# Mutating a minibinder against a DUF1330 protein

The target is a DUF1330 domain-containing protein from Gammaproteobacteria.

Target sequence: MKALMIIQASITDLEKFKAYSAKAPSVVQQFGGKYVCIRTESEQLEGDNDSRKIVISEWPSMDAARKFWHSHEYQEIKKLRKDAATINVYLVEKN

Starting minibinder: SDEEKRRQLRRAIRRNLKKIAKEVKKDPRFDKESVKRMEEAAKEKDKEKAVDEMVDIFMEIIEEKEKKGDKGAFEGLMMWFLLLQN

Predicted complex (target, then binder):
Amino acid sequence: MKALMIIQASITDLEKFKAYSAKAPSVVQQFGGKYVCIRTESEQLEGDNDSRKIVISEWPSMDAARKFWHSHEYQEIKKLRKDAATINVYLVEKN
Amino acid sequence: SDEEKRRQLRRAIRRNLKKIAKEVKKDPRFDKESVKRMEEAAKEKDKEKAVDEMVDIFMEIIEEKEKKGDKGAFEGLMMWFLLLQN
């Protein structure tokens, strides 16, 4: 069963986040992930105002996505975005 | 495929055409040669020709990075375009 990693981000330090964003896609691909949505704007149809950016990646399994998230490689680049964005990350299994 | 990457680049470049030369100059991921080439492409009066020239420049940047082991170079650039739309 494939998995989706769903990221909602509001960038508060663009320069730090640029450093992170330059490196993260390589690590995603290294661990078998694939970006399926990198979109600039989402249309909010209901709920409290939320203008965060949305990025979605697809993974061959929940375990593959967990291995990526907890990997030394990813945890090192994650430090580049410390205090650079407000981020929620969800991992969900595809049907 | 290179054709799919070019198509996505063309769309992203069109959406950001006014900003690209300025934003490339500000970002340290782009070397001085690339900045100069983008500035020259931005002077082109024909918008579609300018877009075509910028696609070629970005594809060269991506290919150089891929040769050096950055397999996420294309996606990193697409994220860069996302950040321009703040």
């Amino acid at each position: 069963m494939k998995a989706l990693m769903i990221i909602q981000a509001s960038i508060t330090d663009l320069e730090k986040f640029k450093a992170y964003s330059a490196k993260a896609p390589s690590v995603v691909q290294q661990f078998g992930g694939k970006y399926v949505c990198i979109r600039t704007e989402s249309e909010q149809l209901e709920g409290d105002n939320d203008s965060r950016k949305i990025v979605i990646s697809e993974w061959p399994s929940m375990d593959a996505a967990r291995k990526f998230w907890h990997s030394h490689e990813y945890q090192e680049i994650k430090k580049l975005r410390k205090d650079a964005a407000t981020i929620n990350v969800y991992l969900v299994e595809k049907n | 495929s290179d054709e799919e990457k070019r198509r996505q680049l063309r769309r992203a470049i069109r959406r950001n055409l006014k900003k690209i030369a300025k934003e490339v100059k500000k970002d340290p991921r782009f070397d001085k040669e690339s900045v100069k080439r983008m500035e020259e492409a931005a002077k082109e009066k024909d918008k579609e020709k300018a877009v075509d020239e910028m696609v070629d420049i970005f594809m060269e940047i991506i290919e150089e990075k891929e040769k050096k082991g950055d397999k996420g170079a294309f996606e990193g650039l697409m994220m860069w375009f996302l950040l321009l739309q703040n």

All structures and outcomes here are computed predictions, untested by experiment.

## D27W/R29L/D70A/K71S

Introduce D27W/R29L/D70A/K71S and what you get is a decline in predicted binding. Four charged loop residues of the binder become neutral. Neither design has a reliable placement on the target, so contacts cannot explain the decline. The start remains the running best.

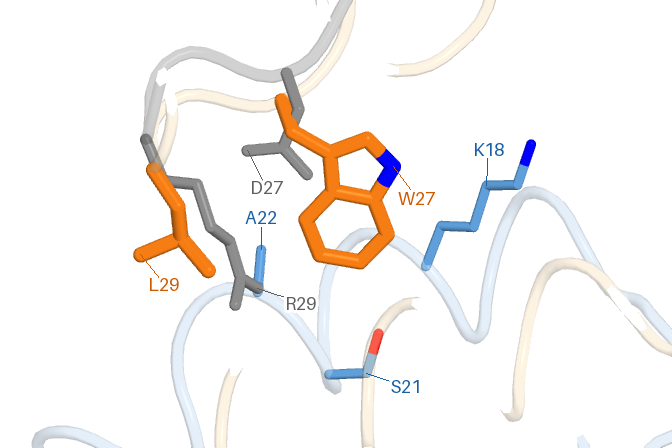
D27W/R29L near target Lys18, Ser21 and Ala22, with the old binder laid onto the new pose, old side chains gray, new ones orange and target residues blue. The close-ups each come from a single predicted structure, whose polar contacts are dashed; the text goes by what most predictions agree on, which may be fewer bonds.

## M79W

Calculations indicate that M79W favors complex formation. The binder now takes a defined position, with Trp79 of its fourth helix against target Phe17, Ser21, Pro25, Tyr35 and Val55. The broad, rigid indole probably fills this largely hydrophobic patch between helix and strands better than flexible methionine. This variant becomes the running best.

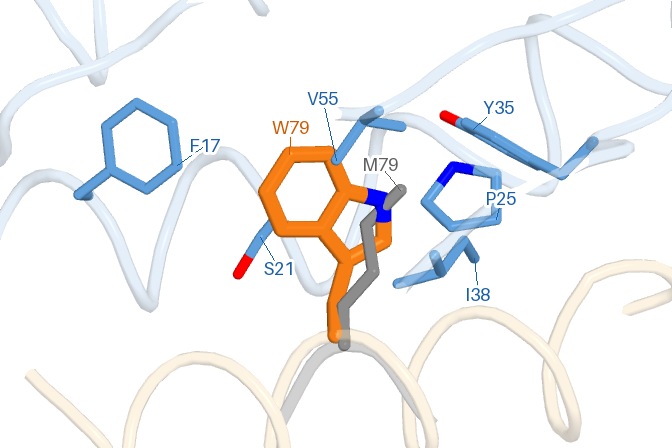
M79W among target Phe17, Ser21, Pro25, Tyr35, Ile38 and Val55.

## D70E/W79M/Q85N

Under D70E/W79M/Q85N, predicted binding is worse. In the running best, binder Asp70 grazes target Ser26, while Gln85 rests on target Thr40 and makes a backbone hydrogen bond with target Lys53. Placement becomes uncertain again. Losing the indole is the likeliest cause, though the other mutations may contribute.

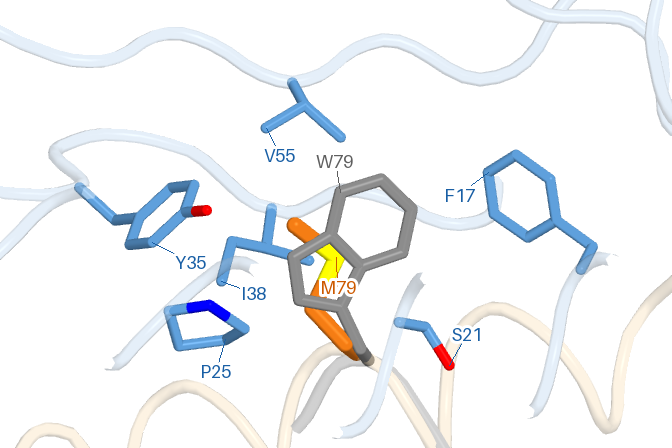
W79M beside target Phe17, Pro25, Tyr35 and Val55.

## G72T/W79E/L83I

When introduced into this binder, G72T/W79E/L83I greatly impairs modelled binding. No dependable arrangement remains. Glutamate would bring charge into the hydrophobic Trp79 site, and isoleucine reshapes a side chain that lay against target Ile11, Leu14, Phe17 and Lys18. Either could hurt, as could restricting the loop at binder Gly72.

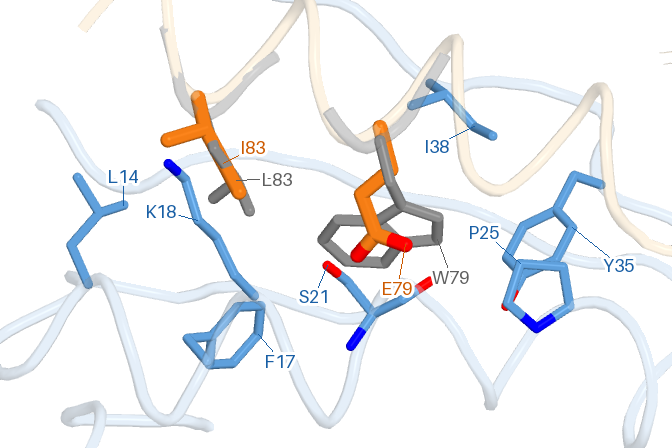
W79E/L83I near target Leu14, Phe17 and Tyr35, with the variant laid onto the earlier design's pose.

## G76F/F81L/Q85D

For the G76F/F81L/Q85D variant, the interface is predicted to bind far worse. Binder Gly76 lies close to target Ser21 and Pro25, where a phenyl ring may not fit. The other mutations alter the binder's contacts around target Thr40. Without a trustworthy complex, these effects cannot be separated.

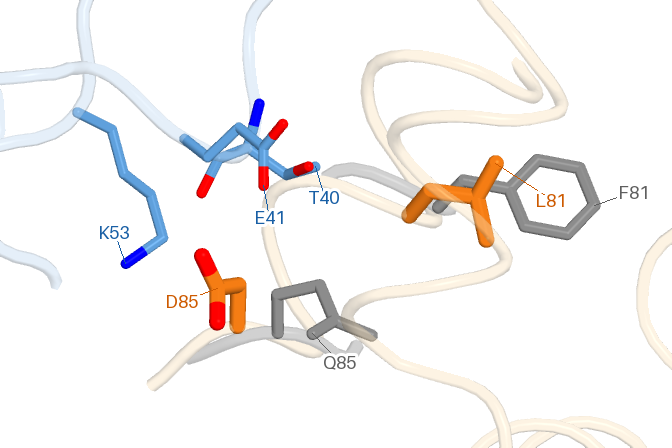
Q85D/F81L near target Thr40, Glu41 and Lys53.

## R15A

The computed outcome of R15A is no real change in binding. Arg15, in the binder's first helix, forms a salt bridge with target Glu41 but also approaches the positive target Arg39. Alanine gives up both attraction and repulsion, which may roughly cancel. The mutation is not kept.

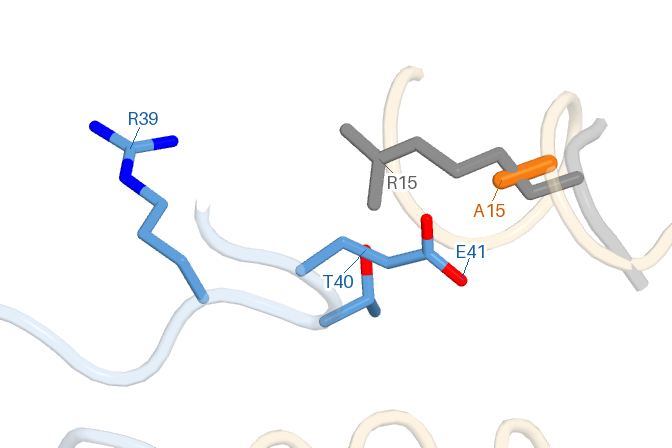
R15A near target Arg39, Thr40 and Glu41.

## E23Y/G76F/F81L/L83I

Introduce E23Y/G76F/F81L/L83I and predicted binding declines steeply. Binder Glu23 only brushed target Lys18, and the variant has no clear placement. The other three mutations have all appeared in poor variants, but never alone. Crowding at position 76 and altered packing at 83 remain plausible causes.

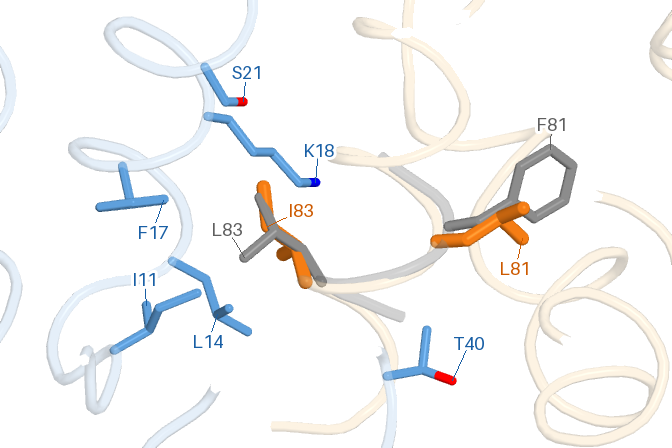
L83I/F81L near target Ile11, Leu14, Phe17 and Thr40.

## E53K

Calculations indicate that E53K is about neutral toward complex formation. Neither side chain at this site in the binder's third helix makes lasting contact with the target, which probably explains why charge reversal is tolerated. The running best keeps Glu53.

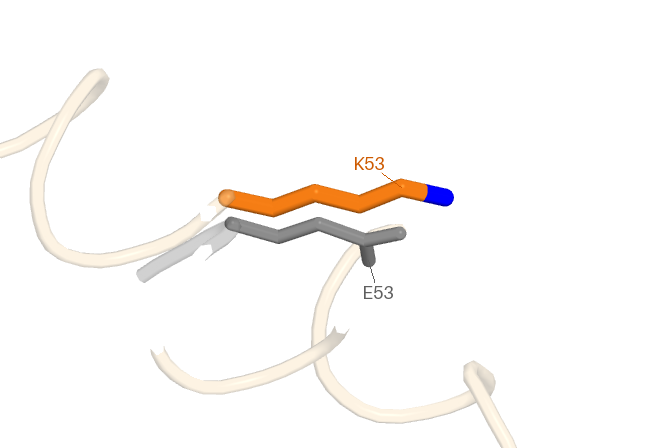
E53K, with no target residue close enough to draw.

## L83F

Under L83F, modelled binding is worse. This fourth-helix mutation alone leaves the binder's position uncertain. Leucine fitted against target Ile11, Leu14, Phe17 and Lys18, and a larger, flat ring presumably suits that surface less well. Hydrophobicity alone seems insufficient.

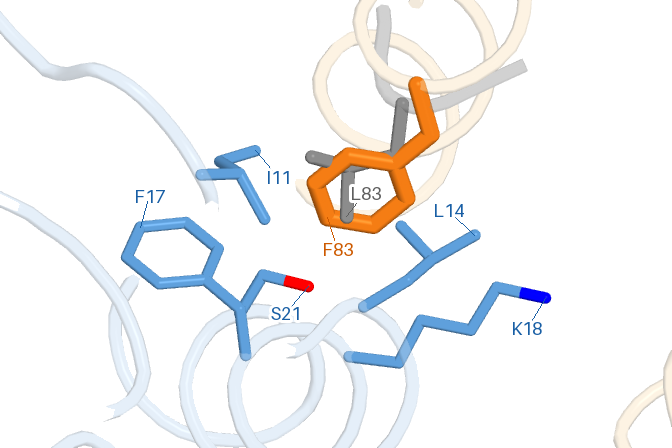
L83F beside target Ile11, Leu14, Phe17 and Lys18.

## W79Y

When introduced into this binder, W79Y impairs predicted binding. Tyrosine is aromatic, yet the defined fit against target Phe17, Pro25 and their neighbors disappears. Like methionine, it may cover too little of the patch, and its hydroxyl may be costly to bury.

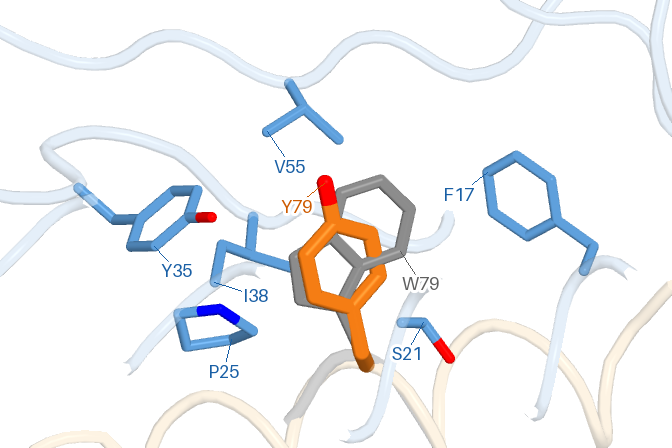
W79Y among target Phe17, Ser21, Pro25 and Tyr35.

## E75M

For the E75M variant, the interface is expected to bind worse. Glu75, in the binder's fourth helix, lies against target Pro25, Tyr35 and Ile38. Methionine might seem suited to these neighbors, but placement becomes unreliable. The contacts do not explain why.

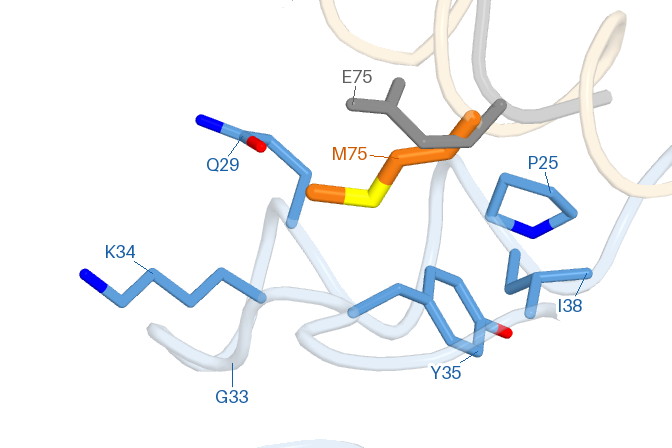
E75M near target Pro25, Tyr35 and Ile38.

## E23D/E75R/F81M/L83V

The outcome of E23D/E75R/F81M/L83V is a large predicted loss of binding. No convincing complex emerges. Valine may fall short of the surface around target Leu14 and Phe17 that leucine reached, while arginine adds length and reverses charge beside target Tyr35. No single mutation can take the blame.

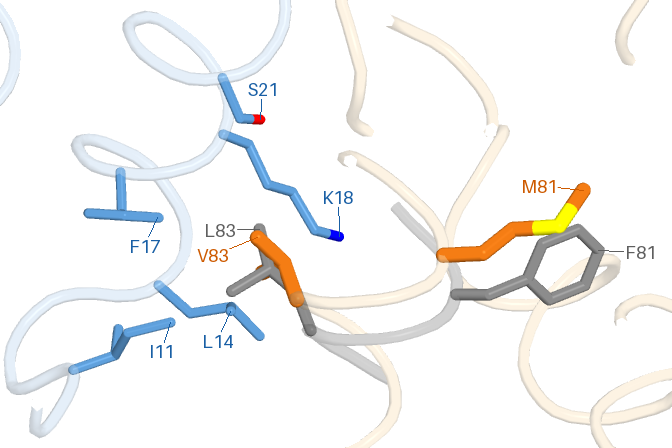
L83V/F81M with target Ile11, Leu14, Phe17 and Lys18.

## N86F

Introduce N86F and what you get is a decline in computed binding. The binder's terminal Asn86 lightly touches target Ile11, Leu14 and Lys53. Phenylalanine settles against Ile11 and Lys53, and binder Trp79 also reaches target Ile38. The added packing leaves the decline unexplained, a reminder that more contact need not help.

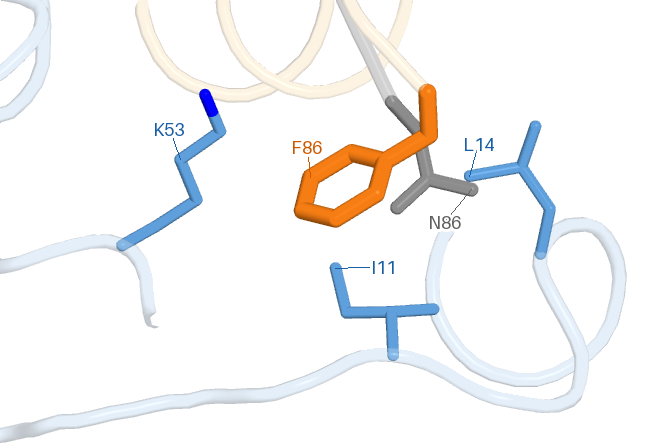
N86F beside target Ile11, Leu14 and Lys53.

## G72N/E75Y/W79I/Q85I

Calculations indicate that G72N/E75Y/W79I/Q85I strongly disfavors complex formation. The binder loses its defined placement. Isoleucine probably cannot span target Phe17, Pro25 and Val55 as tryptophan does, consistent with earlier replacements, although three other contacting residues change too.

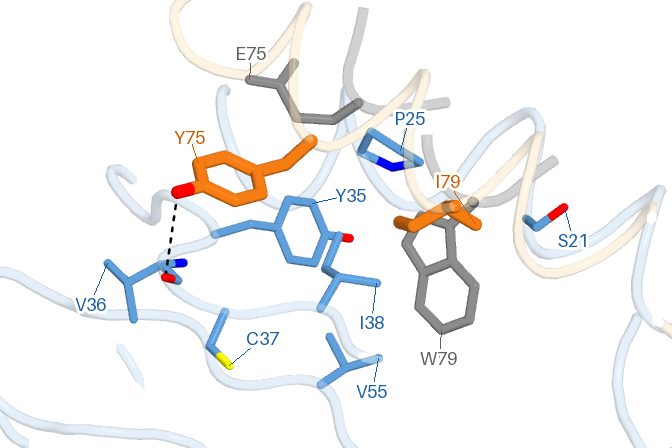
W79I/E75Y near target Pro25, Tyr35, Ile38 and Val55.

## R29K/D70L/K71I/L83S

Under R29K/D70L/K71I/L83S, predicted binding is far worse. Small, polar serine probably forfeits leucine's packing around target Phe17. The loop mutations, including one at binder Lys71 against target Gln29, may also contribute to the uncertain placement. The running best still carries only M79W.

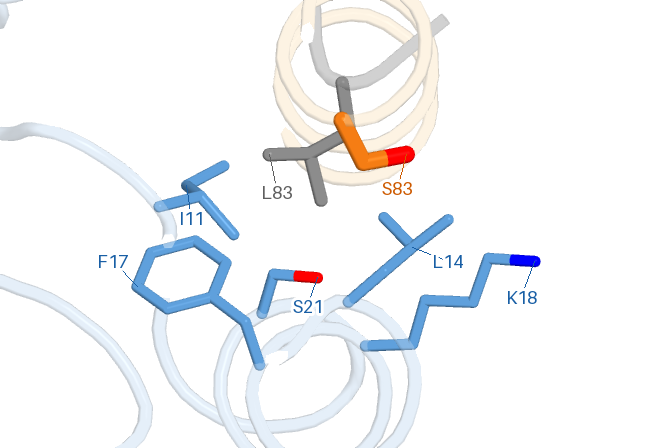
L83S beside target Ile11, Leu14, Phe17 and Lys18.

## R29Q/L82V/N86E

When introduced into this binder, R29Q/L82V/N86E greatly improves predicted binding. Terminal Glu86 lies against target Ile11 and Leu14 and forms a salt bridge with target Arg39. In the fourth helix, Leu82 touched target Ile38, Arg39, Thr40 and Lys53, whereas the smaller valine keeps only Arg39. R29Q removes glancing loop contacts with target Lys18 and Ala22, along with a positive charge near that lysine.

Elsewhere, binder Trp79 gains target Ile38 and Arg39, and binder Arg11 no longer sits near the like charge of Arg39. Binder Met78 and Leu83 lose target Ile38 and Ile11, respectively. Better charge pairing around Arg39 plausibly outweighs these losses, but no mutation is isolated. All three enter the running best.

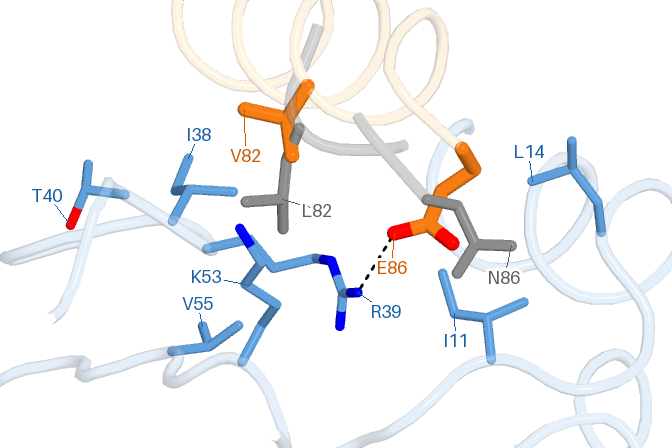
L82V/N86E near target Ile11, Leu14, Ile38 and Arg39.

## D70E/K71L/E75A/G76T

For the D70E/K71L/E75A/G76T variant, the modelled interface binds better. Where binder Lys71 met only target Gln29, leucine lies along Ser26, Gln29 and Gln30 of the target helix. Binder Gly72 gains a backbone hydrogen bond to target Gln29, while Glu70 makes no lasting contact.

Binder Ala75 retains glutamate's contacts with target Pro25 and Tyr35, suggesting that a long side chain is unnecessary, and Thr76 skims target Ala22 and Pro25. A closer fit of the loop may explain the gain. All four mutations are carried forward.

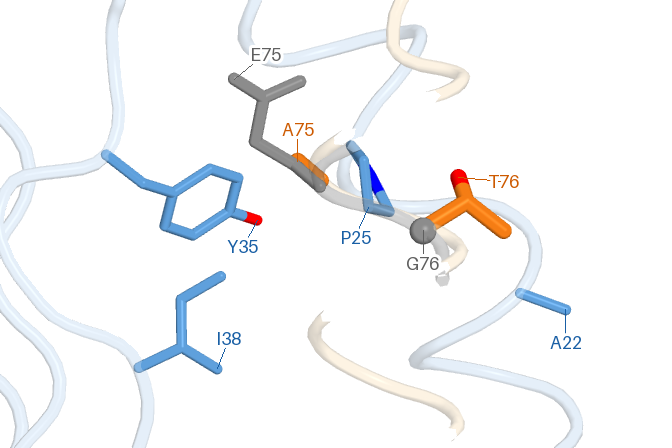
E75A/G76T near target Ala22, Pro25, Tyr35 and Ile38.

## L71N/W79F/V82L

The outcome of L71N/W79F/V82L is a large loss of predicted binding. Binder Asn71 keeps only target Gln29. Phe79 gains target Tyr35 but loses Phe17 and Arg39, and Leu82 meets target Thr40 and Lys53 instead of Ile38 and Arg39.

Binder Glu86 switches its salt bridge to target Lys53, and binder Arg11 again approaches target Arg39. This supports the inference that the arrangement around Arg39 matters, though lost packing could matter as much. The running best stands.

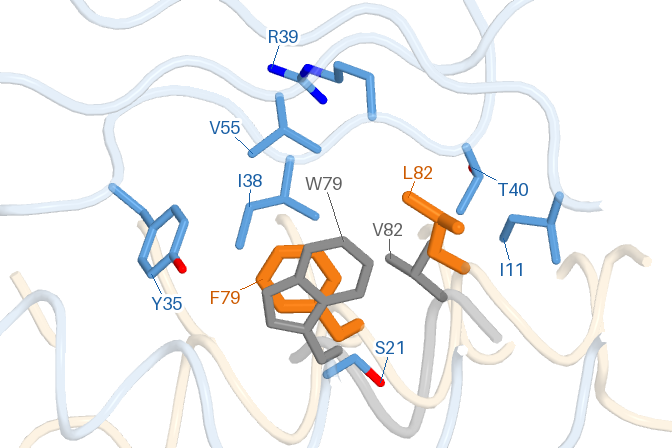
W79F/V82L near target Tyr35, Ile38, Arg39 and Thr40.

## What the target wants from a binder

The best design overall carries R29Q/D70E/K71L/E75A/G76T/M79W/L82V/N86E. It has a confidently modelled interface and is predicted to bind far better than the start.

Final sequence: SDEEKRRQLRRAIRRNLKKIAKEVKKDPQFDKESVKRMEEAAKEKDKEKAVDEMVDIFMEIIEEKEKKGELGAFATLMWWFVLLQE

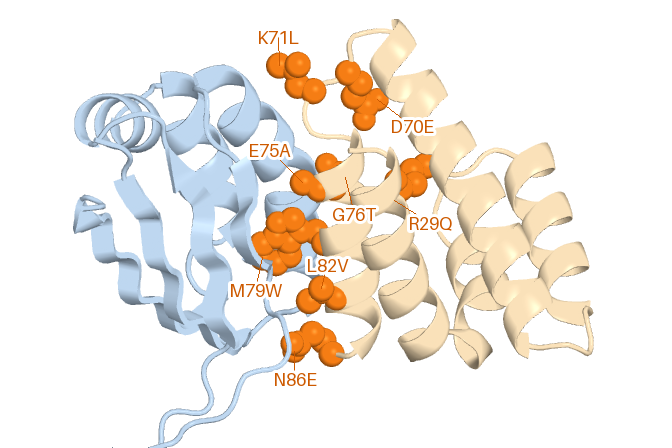
The final complex, with the target pale blue, the binder pale orange and side chains that differ from the start as orange spheres.

The predictions favor an interface built on the binder's fourth helix and its flanking loops. Single mutations most clearly support tryptophan at 79, covering the patch around target Phe17, Pro25 and Val55, and leucine at 83, against target Phe17 and Lys18.

Other preferences rest on combined mutations: compact valine at 82 against target Ile38 and Arg39, glutamate at 86 paired with that arginine, and small alanine at 75 against target Pro25 and Tyr35. In the preceding binder loop, Leu71 supplies packing and Gly72 a backbone hydrogen bond to target Gln29.

The predictions disfavor smaller replacements for Trp79, phenylalanine at 83 or 86, and methionine at 75. Less directly, they caution against a bulky ring at 76 and uncompensated positive charge near target Arg39.